A minibinder against a Panacea domain-containing protein

A partly greasy, partly charged surface poses a double problem: a partner has to cover the nonpolar side chains while compensating the polar groups for the water they lose. The site considered here, on a Panacea domain-containing protein from an uncultured Megasphaera species, was of this kind. Its helices and loops displayed tryptophan, tyrosine, phenylalanine and methionine among asparagines, glutamates and an arginine.

The target sequence was: MSYTAKEVAKWFLNYNQYEQKVYGDTEYISDSKLQKLLYYAYGAYLAIYDQRLFDEPIQAGQHGPFVQSVYEAYKHFGLKGITEFEPLQEVFSEQAQSVLQWVYENFGQYTAWALRNMTHAEDPWQEAIANSAMSDAAIVAFFQRNYVEVV

The starting binder, of 68 residues, was: MEKKYSRVYVFFKKRGEEKVNYMIDLDLDEGASEEFVNKLVDEITEFLNKNGYEVVEVVKLPIYQKER

This is the structural model for those sequences.
């Protein structure tokens, strides 16, 4: 079962809000950073479970991978951290939550700028036609080589 | 289970400049221990500092290990 990209985005934002409430010093997530977390979660989930986390295309934008519907939802924050926290409408599977949490904890600590430049250096973005959908096949090949292994 | 790291990115700039223009992309194929990665990053950072550069951000990415 796939989710909407917006619902996955809400998961990351709600998790960020939880960290704000617990620790008080966590920065809010910008749209740009949110887009990268979506991409890395999508790629990891696809590589691990051979299933799309969401069905919306991930486009190879000038500033890295992005999902248009999520951009439209949060672009009014500009470059600032997103402070809009909507309740989840779906229960994420145990498998999806494991991947989302892993991505948040391991990629979420880095700046949007660093994550963007990483994506520019990685095959899935480099192989895509500019501003077109990134290939699932390219994403799987790269993530299985670099970020996922079965033990 | 010990974490392994397959990708490391080192972002750096010339000292005195505002813009970060350089990146070292390390592909550690089979993965490397945290100890190895930390030592490697320390040595790269020291070399860059001695040669008029400044490291701005280091990204270390672990491998997700799915149980079978």
């Amino acid at each position: 079962m796939s989710y909407t990209a917006k619902e996955v985005a809400k998961w990351f934002l709600n998790y960020n809000q939880y960290e704000q409430k617990v620790y008080g010093d966590t920065e809010y997530i910008s749209d740009s950073k949110l887009q990268k977390l979506l991409y890395y979660a999508y790629g990891a989930y696809l590589a691990i479970y051979d299933q799309r986390l969401f069905d919306e295309p991930i486009q190879a934008g000038q500033h890295g991978p992005f999902v248009q519907s999520v951009y439209e939802a949060y672009k009014h924050f500009g470059l600032k951290g997103i402070t809009e926290f909507e309740p989840l409408q779906e229960v994420f599977s145990e498998q999806a939550q494991s991947v989302l949490q892993w991505v948040y904890e391991n990629f979420g600590q880095y700046t949007a700028w660093a994550l963007r430049n990483m994506t520019h250096a990685e095959d899935p973005w480099q192989e895509a036609i500019a501003n077109s959908a990134m290939s699932d096949a390219a994403i799987v090949a790269f993530f299985q080589r670099n970020y996922v292994e079965v033990v | 289970m010990e974490k392994k790291y397959s990708r490391v990115y080192v972002f750096f700039k010339k000292r005195g400049e505002e813009k970060v223009n350089y990146m070292i992309d390390l592909d550690l194929d089979e993965g490397a221990s945290e100890e190895f990665v930390n030592k490697l990053v320390d040595e790269i950072t020291e070399f860059l500092n001695k040669n008029g550069y400044e490291v701005v951000e280091v990204v270390k990415l672990p491998i997700y290990q799915k149980e079978r």

Nothing was measured at the bench; all structures and all effects on binding were predicted by a model.

In the starting complex, the binder's first strand presented S6, R7, Y9 and F11 to a surface that included the target's W113, M118, E122 and N146. A later stretch of the binder, from E57 to K66, ran past the target's T111, Y110 and W102 and then alongside its C-terminal tail. Each mutant was made from the current lead, meaning the best design up to that point, and was compared with it.

Mutant 1. Binding after Q65K was predicted to be stronger. The binder's Q65, in a loop, had hydrogen-bonded to the target's E149 and rested against both E149 and V151. The lysine kept only the packing against E149. Elsewhere, the binder's K4 lost its salt bridge to E149, and its K66 lost contact with the target's V150 and a backbone hydrogen bond to V151. A positive charge beside a glutamate may have been favorable, but the contacts, which showed only losses, did not explain the gain. Q65K was carried forward.

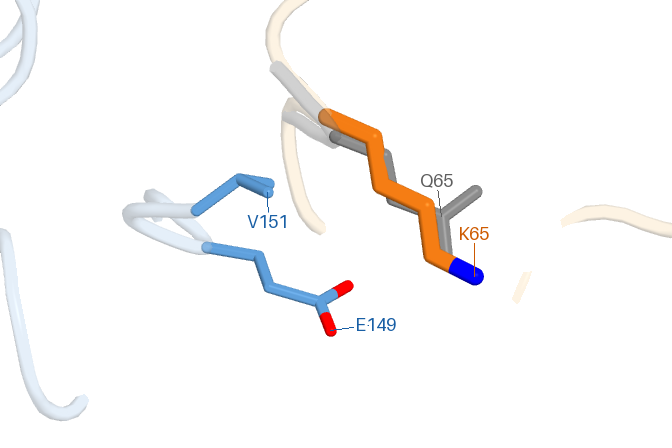
Q65K is shown with the target's E149 and V151, the old side chain in gray, the new one in orange and target residues in blue. Each close-up shows one of several predicted models, with close polar atoms joined by dashes; only those that persist from model to model count as bonds in the text.

Mutant 2. The S6R variant was expected to bind about on par with the current lead. In the first strand, the binder's S6 had hydrogen-bonded to the backbone of the target's N146. Arginine bonded instead to the backbone of the neighboring R145 and lay against that residue, bringing like charges together, while the binder's F11 gained contact with the target's M118. Repulsion may have offset the added packing. The mutation was not kept.

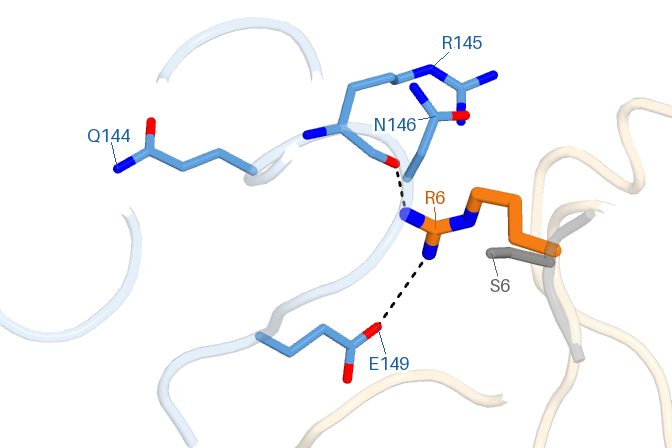
S6R is shown with the target's Q144, R145, N146 and E149.

Mutant 3. E57D with K66D yielded a binder predicted to grip the target far less firmly than the current lead. The binder's E57, in the third strand, had hydrogen-bonded to both the backbone and side chain of the target's T111 and touched A114, while its loop residue K66 had leaned on the target's I48. The mutant could not be placed reliably on the target. Aspartate might have been too short to reach T111, or too polar to lie against I48, but the two effects could not be separated. Neither mutation was retained.

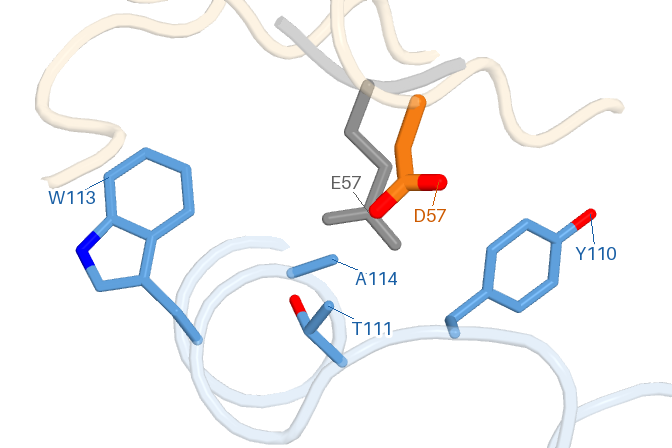
E57D is shown with the target's Y110, T111, W113 and A114.

Mutant 4. The variant carrying Y64L and K65A looked, in the model, like a worse binder than the current lead. The binder's loop residue Y64 had nestled against the target's I48, V99 and W102 and hydrogen-bonded to S98. Leucine preserved the backbone hydrogen bonds to the target's Y147 and E149 but no longer reached V99 or S98, and alanine at position 65 only grazed E149 and V151. The binder's K66 and R68 gained contacts with the target's tail, while its R7 lost a hydrogen bond to the target's N146. Loss of the phenol ring was a plausible cause, though not an isolated one. The pair was set aside.

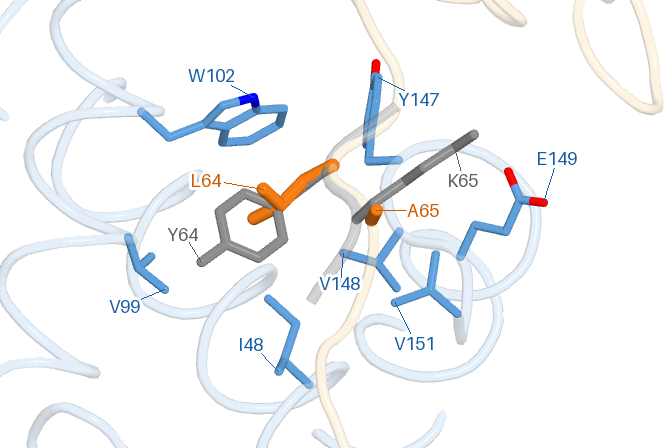
Y64L and K65A are shown with target residues including I48, V99, W102, E149 and V151.

Mutant 5. Together, V59I and P62M were predicted to leave the binder much less able to bind the target. The binder's V59 had sat in a loop against the target's Y110 and M118, and its P62, in the fourth strand, against the target's W102 and N106. No dependable arrangement of the mutant complex emerged. Isoleucine may have crowded its site, or flexible methionine may have been a poor substitute for a proline ring lying on tryptophan. The lead was unchanged.

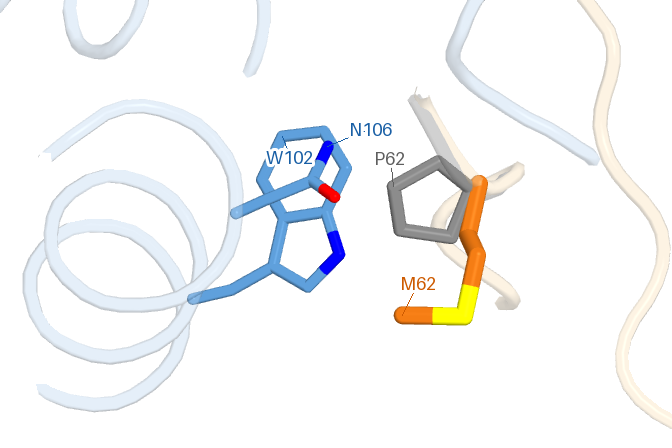
P62M is shown with the target's W102 and N106.

Mutant 6. R7L left the design a weaker binder, according to the model. In the first strand, the binder's R7 had lain along the target's F142, N146 and Y147 and donated a hydrogen bond to N146. Leucine touched the same residues but could not form the bond. This suggested that nonpolar contact alone was not enough here, and that arginine's polar tip contributed. Arginine was retained.

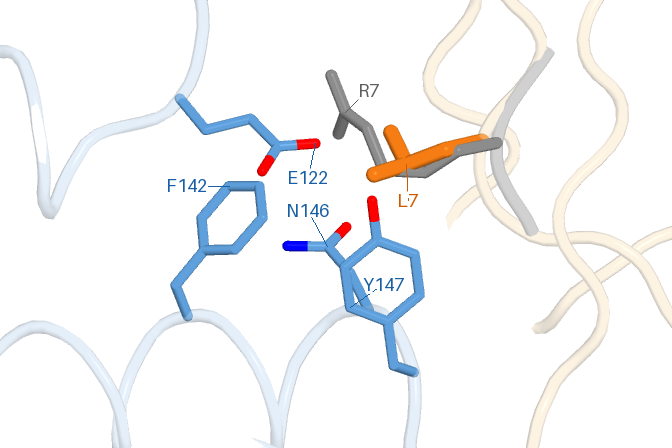
R7L is shown with the target's E122, F142, N146 and Y147.

Mutant 7. Binding after F11A was computed to be weaker. The ring of the binder's F11, also in the first strand, had covered the target's W113, A114 and N117, whereas alanine reached only W113. The binder's M23 picked up contact with A114 and N117 but gave up the target's A121. This rearrangement apparently did not replace the surface buried by a broad aromatic side chain, and phenylalanine stayed.

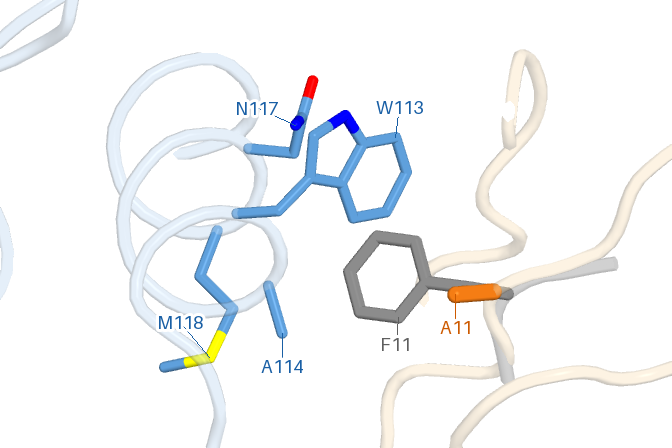
F11A is shown with the target's W113, A114, N117 and M118.

Mutant 8. The D29E variant was expected to show much the same binding as the current lead. The binder's loop residue D29 had formed a salt bridge with the target's R145 in the starting design, but in the current lead it scarcely reached that residue. Glutamate offered the same charge on a longer arm and made equally marginal contact, consistent with a peripheral position. It was not adopted.

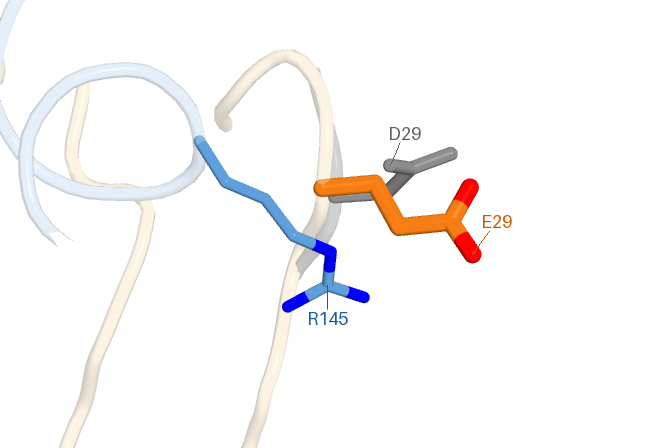
D29E is shown with the target's R145.

Mutant 9. L61M with K66R yielded a binder modelled as gripping the target much less firmly than the current lead. In the fourth strand, methionine met the same target residues as leucine had: F107, M118 and Y147. Arginine at position 66 stayed against the target's I48 and added backbone hydrogen bonds to E149 and V151, and the binder's R68 reached the target's V150. These contacts did not account for so large a loss. Branched leucine may have fitted its hydrophobic site better, but neither mutation was tested alone. Both were dropped.

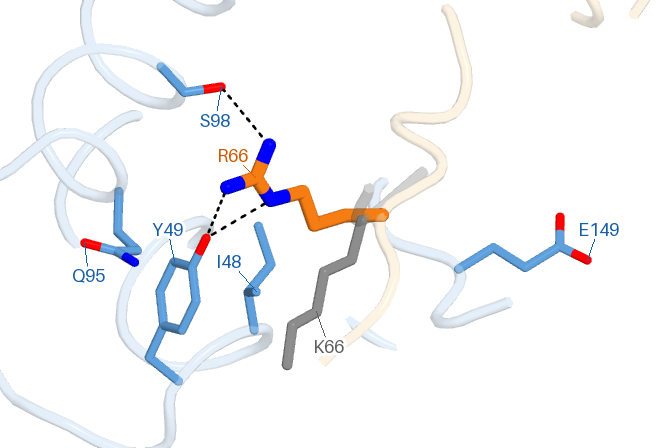
K66R is shown with the target's I48, Y49, Q95, S98 and E149.

Mutant 10. The variant carrying L61K and Y64G looked like a far worse binder than the current lead in the prediction, which gave it no trustworthy position on the target. Lysine introduced a charge where the binder's L61 had lain among the target's F107, M118 and Y147. Glycine removed the whole side chain that had met the target's I48, S98, V99 and W102. Either change could reasonably have disrupted hydrophobic packing, and neither was kept.

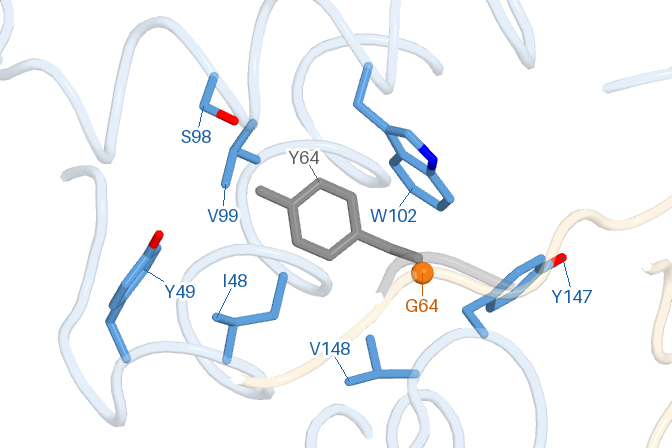
Y64G is shown with target residues including I48, S98, V99 and W102.

Mutant 11. Y64N was predicted to leave the binder far less able to bind the target. Asparagine maintained the backbone hydrogen bonds to the target's Y147 and E149 and still touched W102, but lost I48, V99 and the hydrogen bond to S98. New contacts from the binder's K66 and R68 to the target's V151 and V150, respectively, did not compensate. This single mutation isolated the tyrosine side chain and implied that backbone pairing could not stand in for a large ring at this mostly nonpolar site. Tyrosine remained.

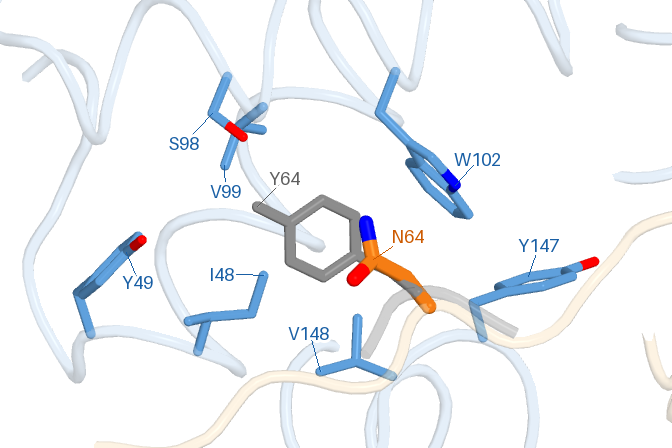
Y64N is shown with target residues including I48, S98, V99, W102 and Y147.

Mutant 12. K3V with V58T left the design a stronger binder by prediction. Both positions lay in binder loops. K3 had hydrogen-bonded to the target's N106, whereas valine made no persistent contact, and threonine at position 58 brushed the target's Y110 as lightly as valine had. The binder's K66 gained contact with the target's Y49. The contacts offered no clear explanation, although an indirect effect on loop conformation was possible. Both mutations were carried forward, with neither credited individually.

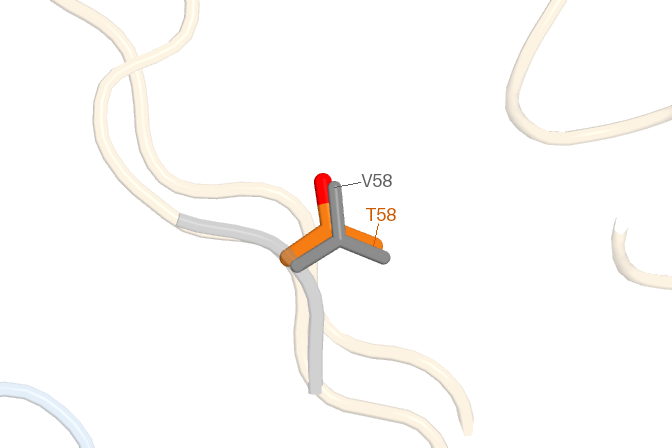
V58T is shown alone, with no target residue near enough to be drawn.

Mutant 13. Binding after P62K was predicted to be weaker. The binder's P62 had rested on the target's W102 and N106. With lysine there, the binder sat differently on the target, and position 62 instead touched the target's Y147 and formed a backbone hydrogen bond with it. Proline's compact ring and restricted backbone probably helped to set the original placement, a reading also compatible with the double mutant containing P62M. The lead kept its proline.

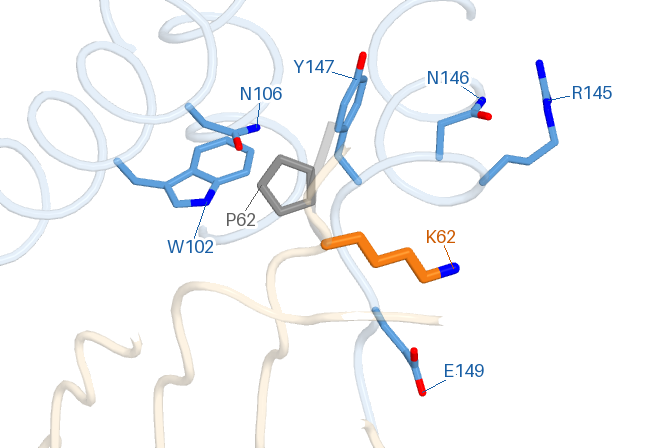
P62K is shown with target residues including W102, N106 and Y147.

Mutant 14. The S6P variant was expected to bind far more weakly than the current lead. Proline lost the serine's hydrogen bond to the backbone of the target's N146 and hardly met that residue, although the binder's Y64 gained contact with the target's V148. Serine and the tolerated arginine could both donate a hydrogen bond to the target backbone. Proline could not, and it may also have distorted the first strand. The mutation was discarded.

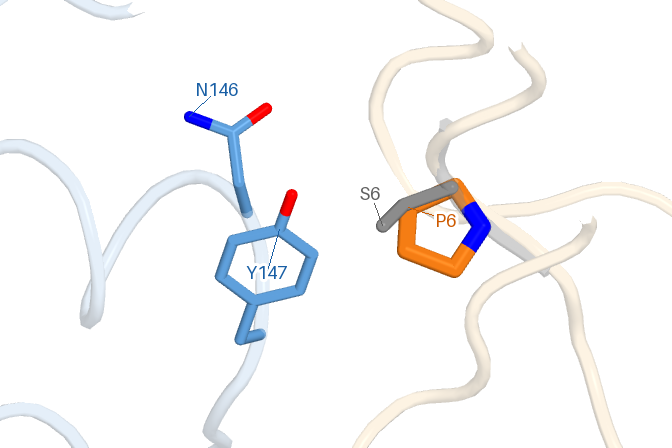
S6P is shown with the target's N146 and Y147.

Mutant 15. K66F yielded a binder computed to grip the target about as firmly as the current lead. The binder's K66 had lain against the target's I48 and Y49. Phenylalanine kept I48, exchanged Y49 for V148, E149 and V150, and preserved the backbone hydrogen bonds to E149 and V151. The binder's Y64 and K65 also made more contact with the target's tail. The extra packing brought no evident benefit, perhaps because chain ends tend to be mobile and exposed. Lysine stayed in the lead.

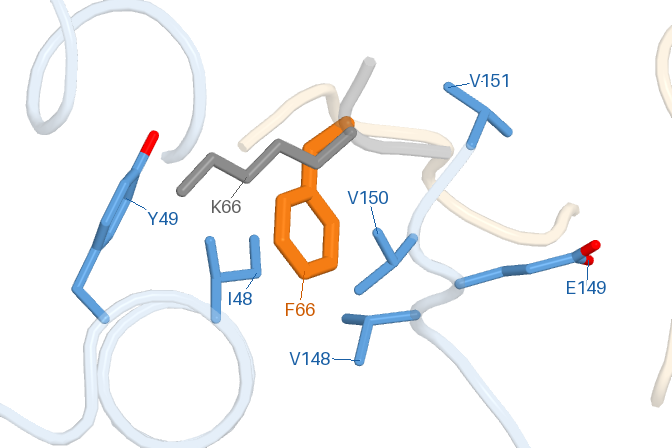
K66F is shown with the target's I48, Y49 and V148 through V151.

Mutant 16. The variant carrying E57Y and Y64E looked, as modelled, like a much worse binder than the current lead. Its placement was too uncertain for new contacts to be assigned. E57Y removed the carboxylate that had accepted hydrogen bonds from the target's T111, while Y64E put a charge where a ring had met the target's I48 and W102. The result agreed with the sensitivity of position 64, but left the share of position 57 unknown. Neither mutation was carried forward.

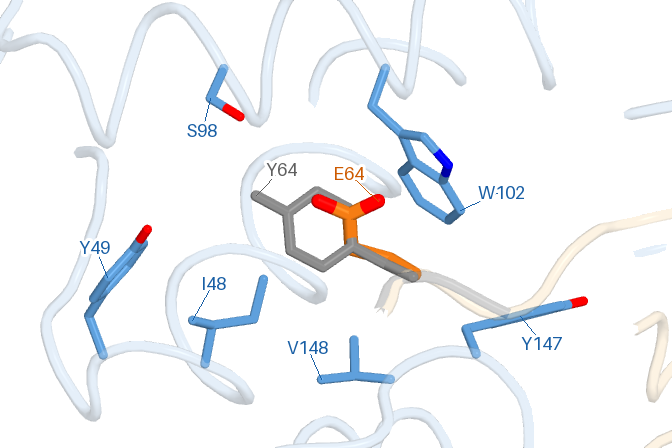
Y64E is shown with target residues including I48, Y49, S98 and W102.

Mutant 17. V59P was predicted to leave the binder better able to bind the target. Proline lay against the target's Y110 and M118, as valine had. The binder's L61 gained contact with Y110, while its K66 lost a backbone hydrogen bond to the target's E149. Proline may have held the loop before the fourth strand in a favorable shape while preserving nonpolar contact, a restraint that the isoleucine tried earlier would not have supplied. V59P was carried forward.

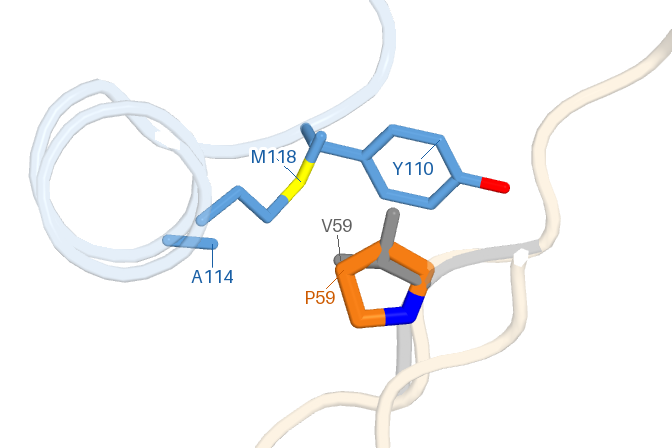
V59P is shown with the target's Y110, A114 and M118.

Mutant 18. V20W left the design about as good a binder in the model. The binder's loop residue V20 had touched the target's W113, and tryptophan did the same without finding another partner. The larger ring apparently added little useful buried surface, and valine was retained.

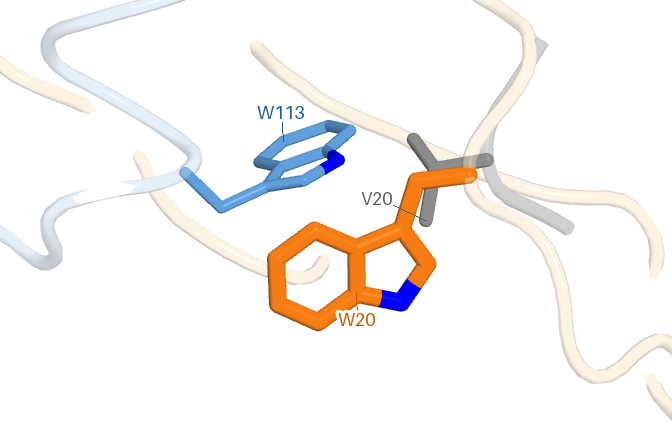
V20W is shown with the target's W113.

The best design overall was mutant 17, which combined K3V, V58T, V59P and Q65K. It was predicted to bind far better than the starting design, and its interface was modelled with confidence.

Its sequence was: MEVKYSRVYVFFKKRGEEKVNYMIDLDLDEGASEEFVNKLVDEITEFLNKNGYEVVETPKLPIYKKER

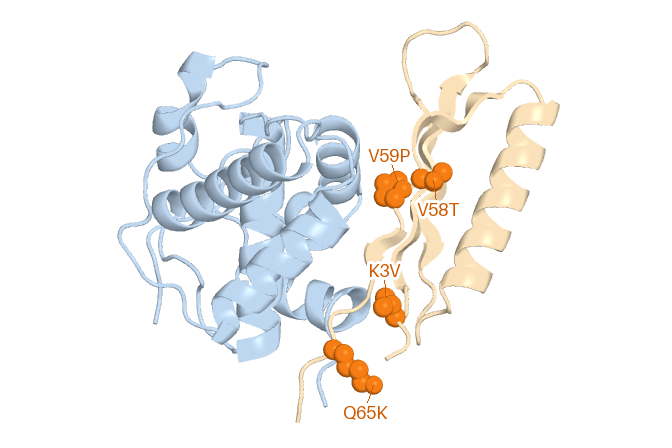
The whole final complex is shown with the target in pale blue, the binder in pale orange and the side chains that differ from the start as orange spheres.

The predictions favored a binder that matched the target's nonpolar patches with rings and placed hydrogen-bonding groups beside them. Single mutations supported tyrosine at binder position 64 against the target's I48, S98, V99 and W102, proline at 62 against W102 and N106, and phenylalanine at 11 over W113, A114 and N117. Near the target's N146, they favored arginine at binder position 7 and a hydrogen-bond donor at 6. Proline at 59 and lysine at 65 each improved predicted binding, as did valine at 3 and threonine at 58 as a pair. Leucine at 61 in the hydrophobic site around the target's M118, and glutamate at 57 beside its T111, also appeared worth keeping, though that evidence came only from double mutants.

Larger side chains at binder positions 20 and 29, or an aromatic ring at 66, offered no predicted advantage. The changes the predictions disfavored were a small or polar replacement for the ring at 64, alanine at 11, leucine at 7, a long flexible side chain at 62, and proline in the first strand at position 6.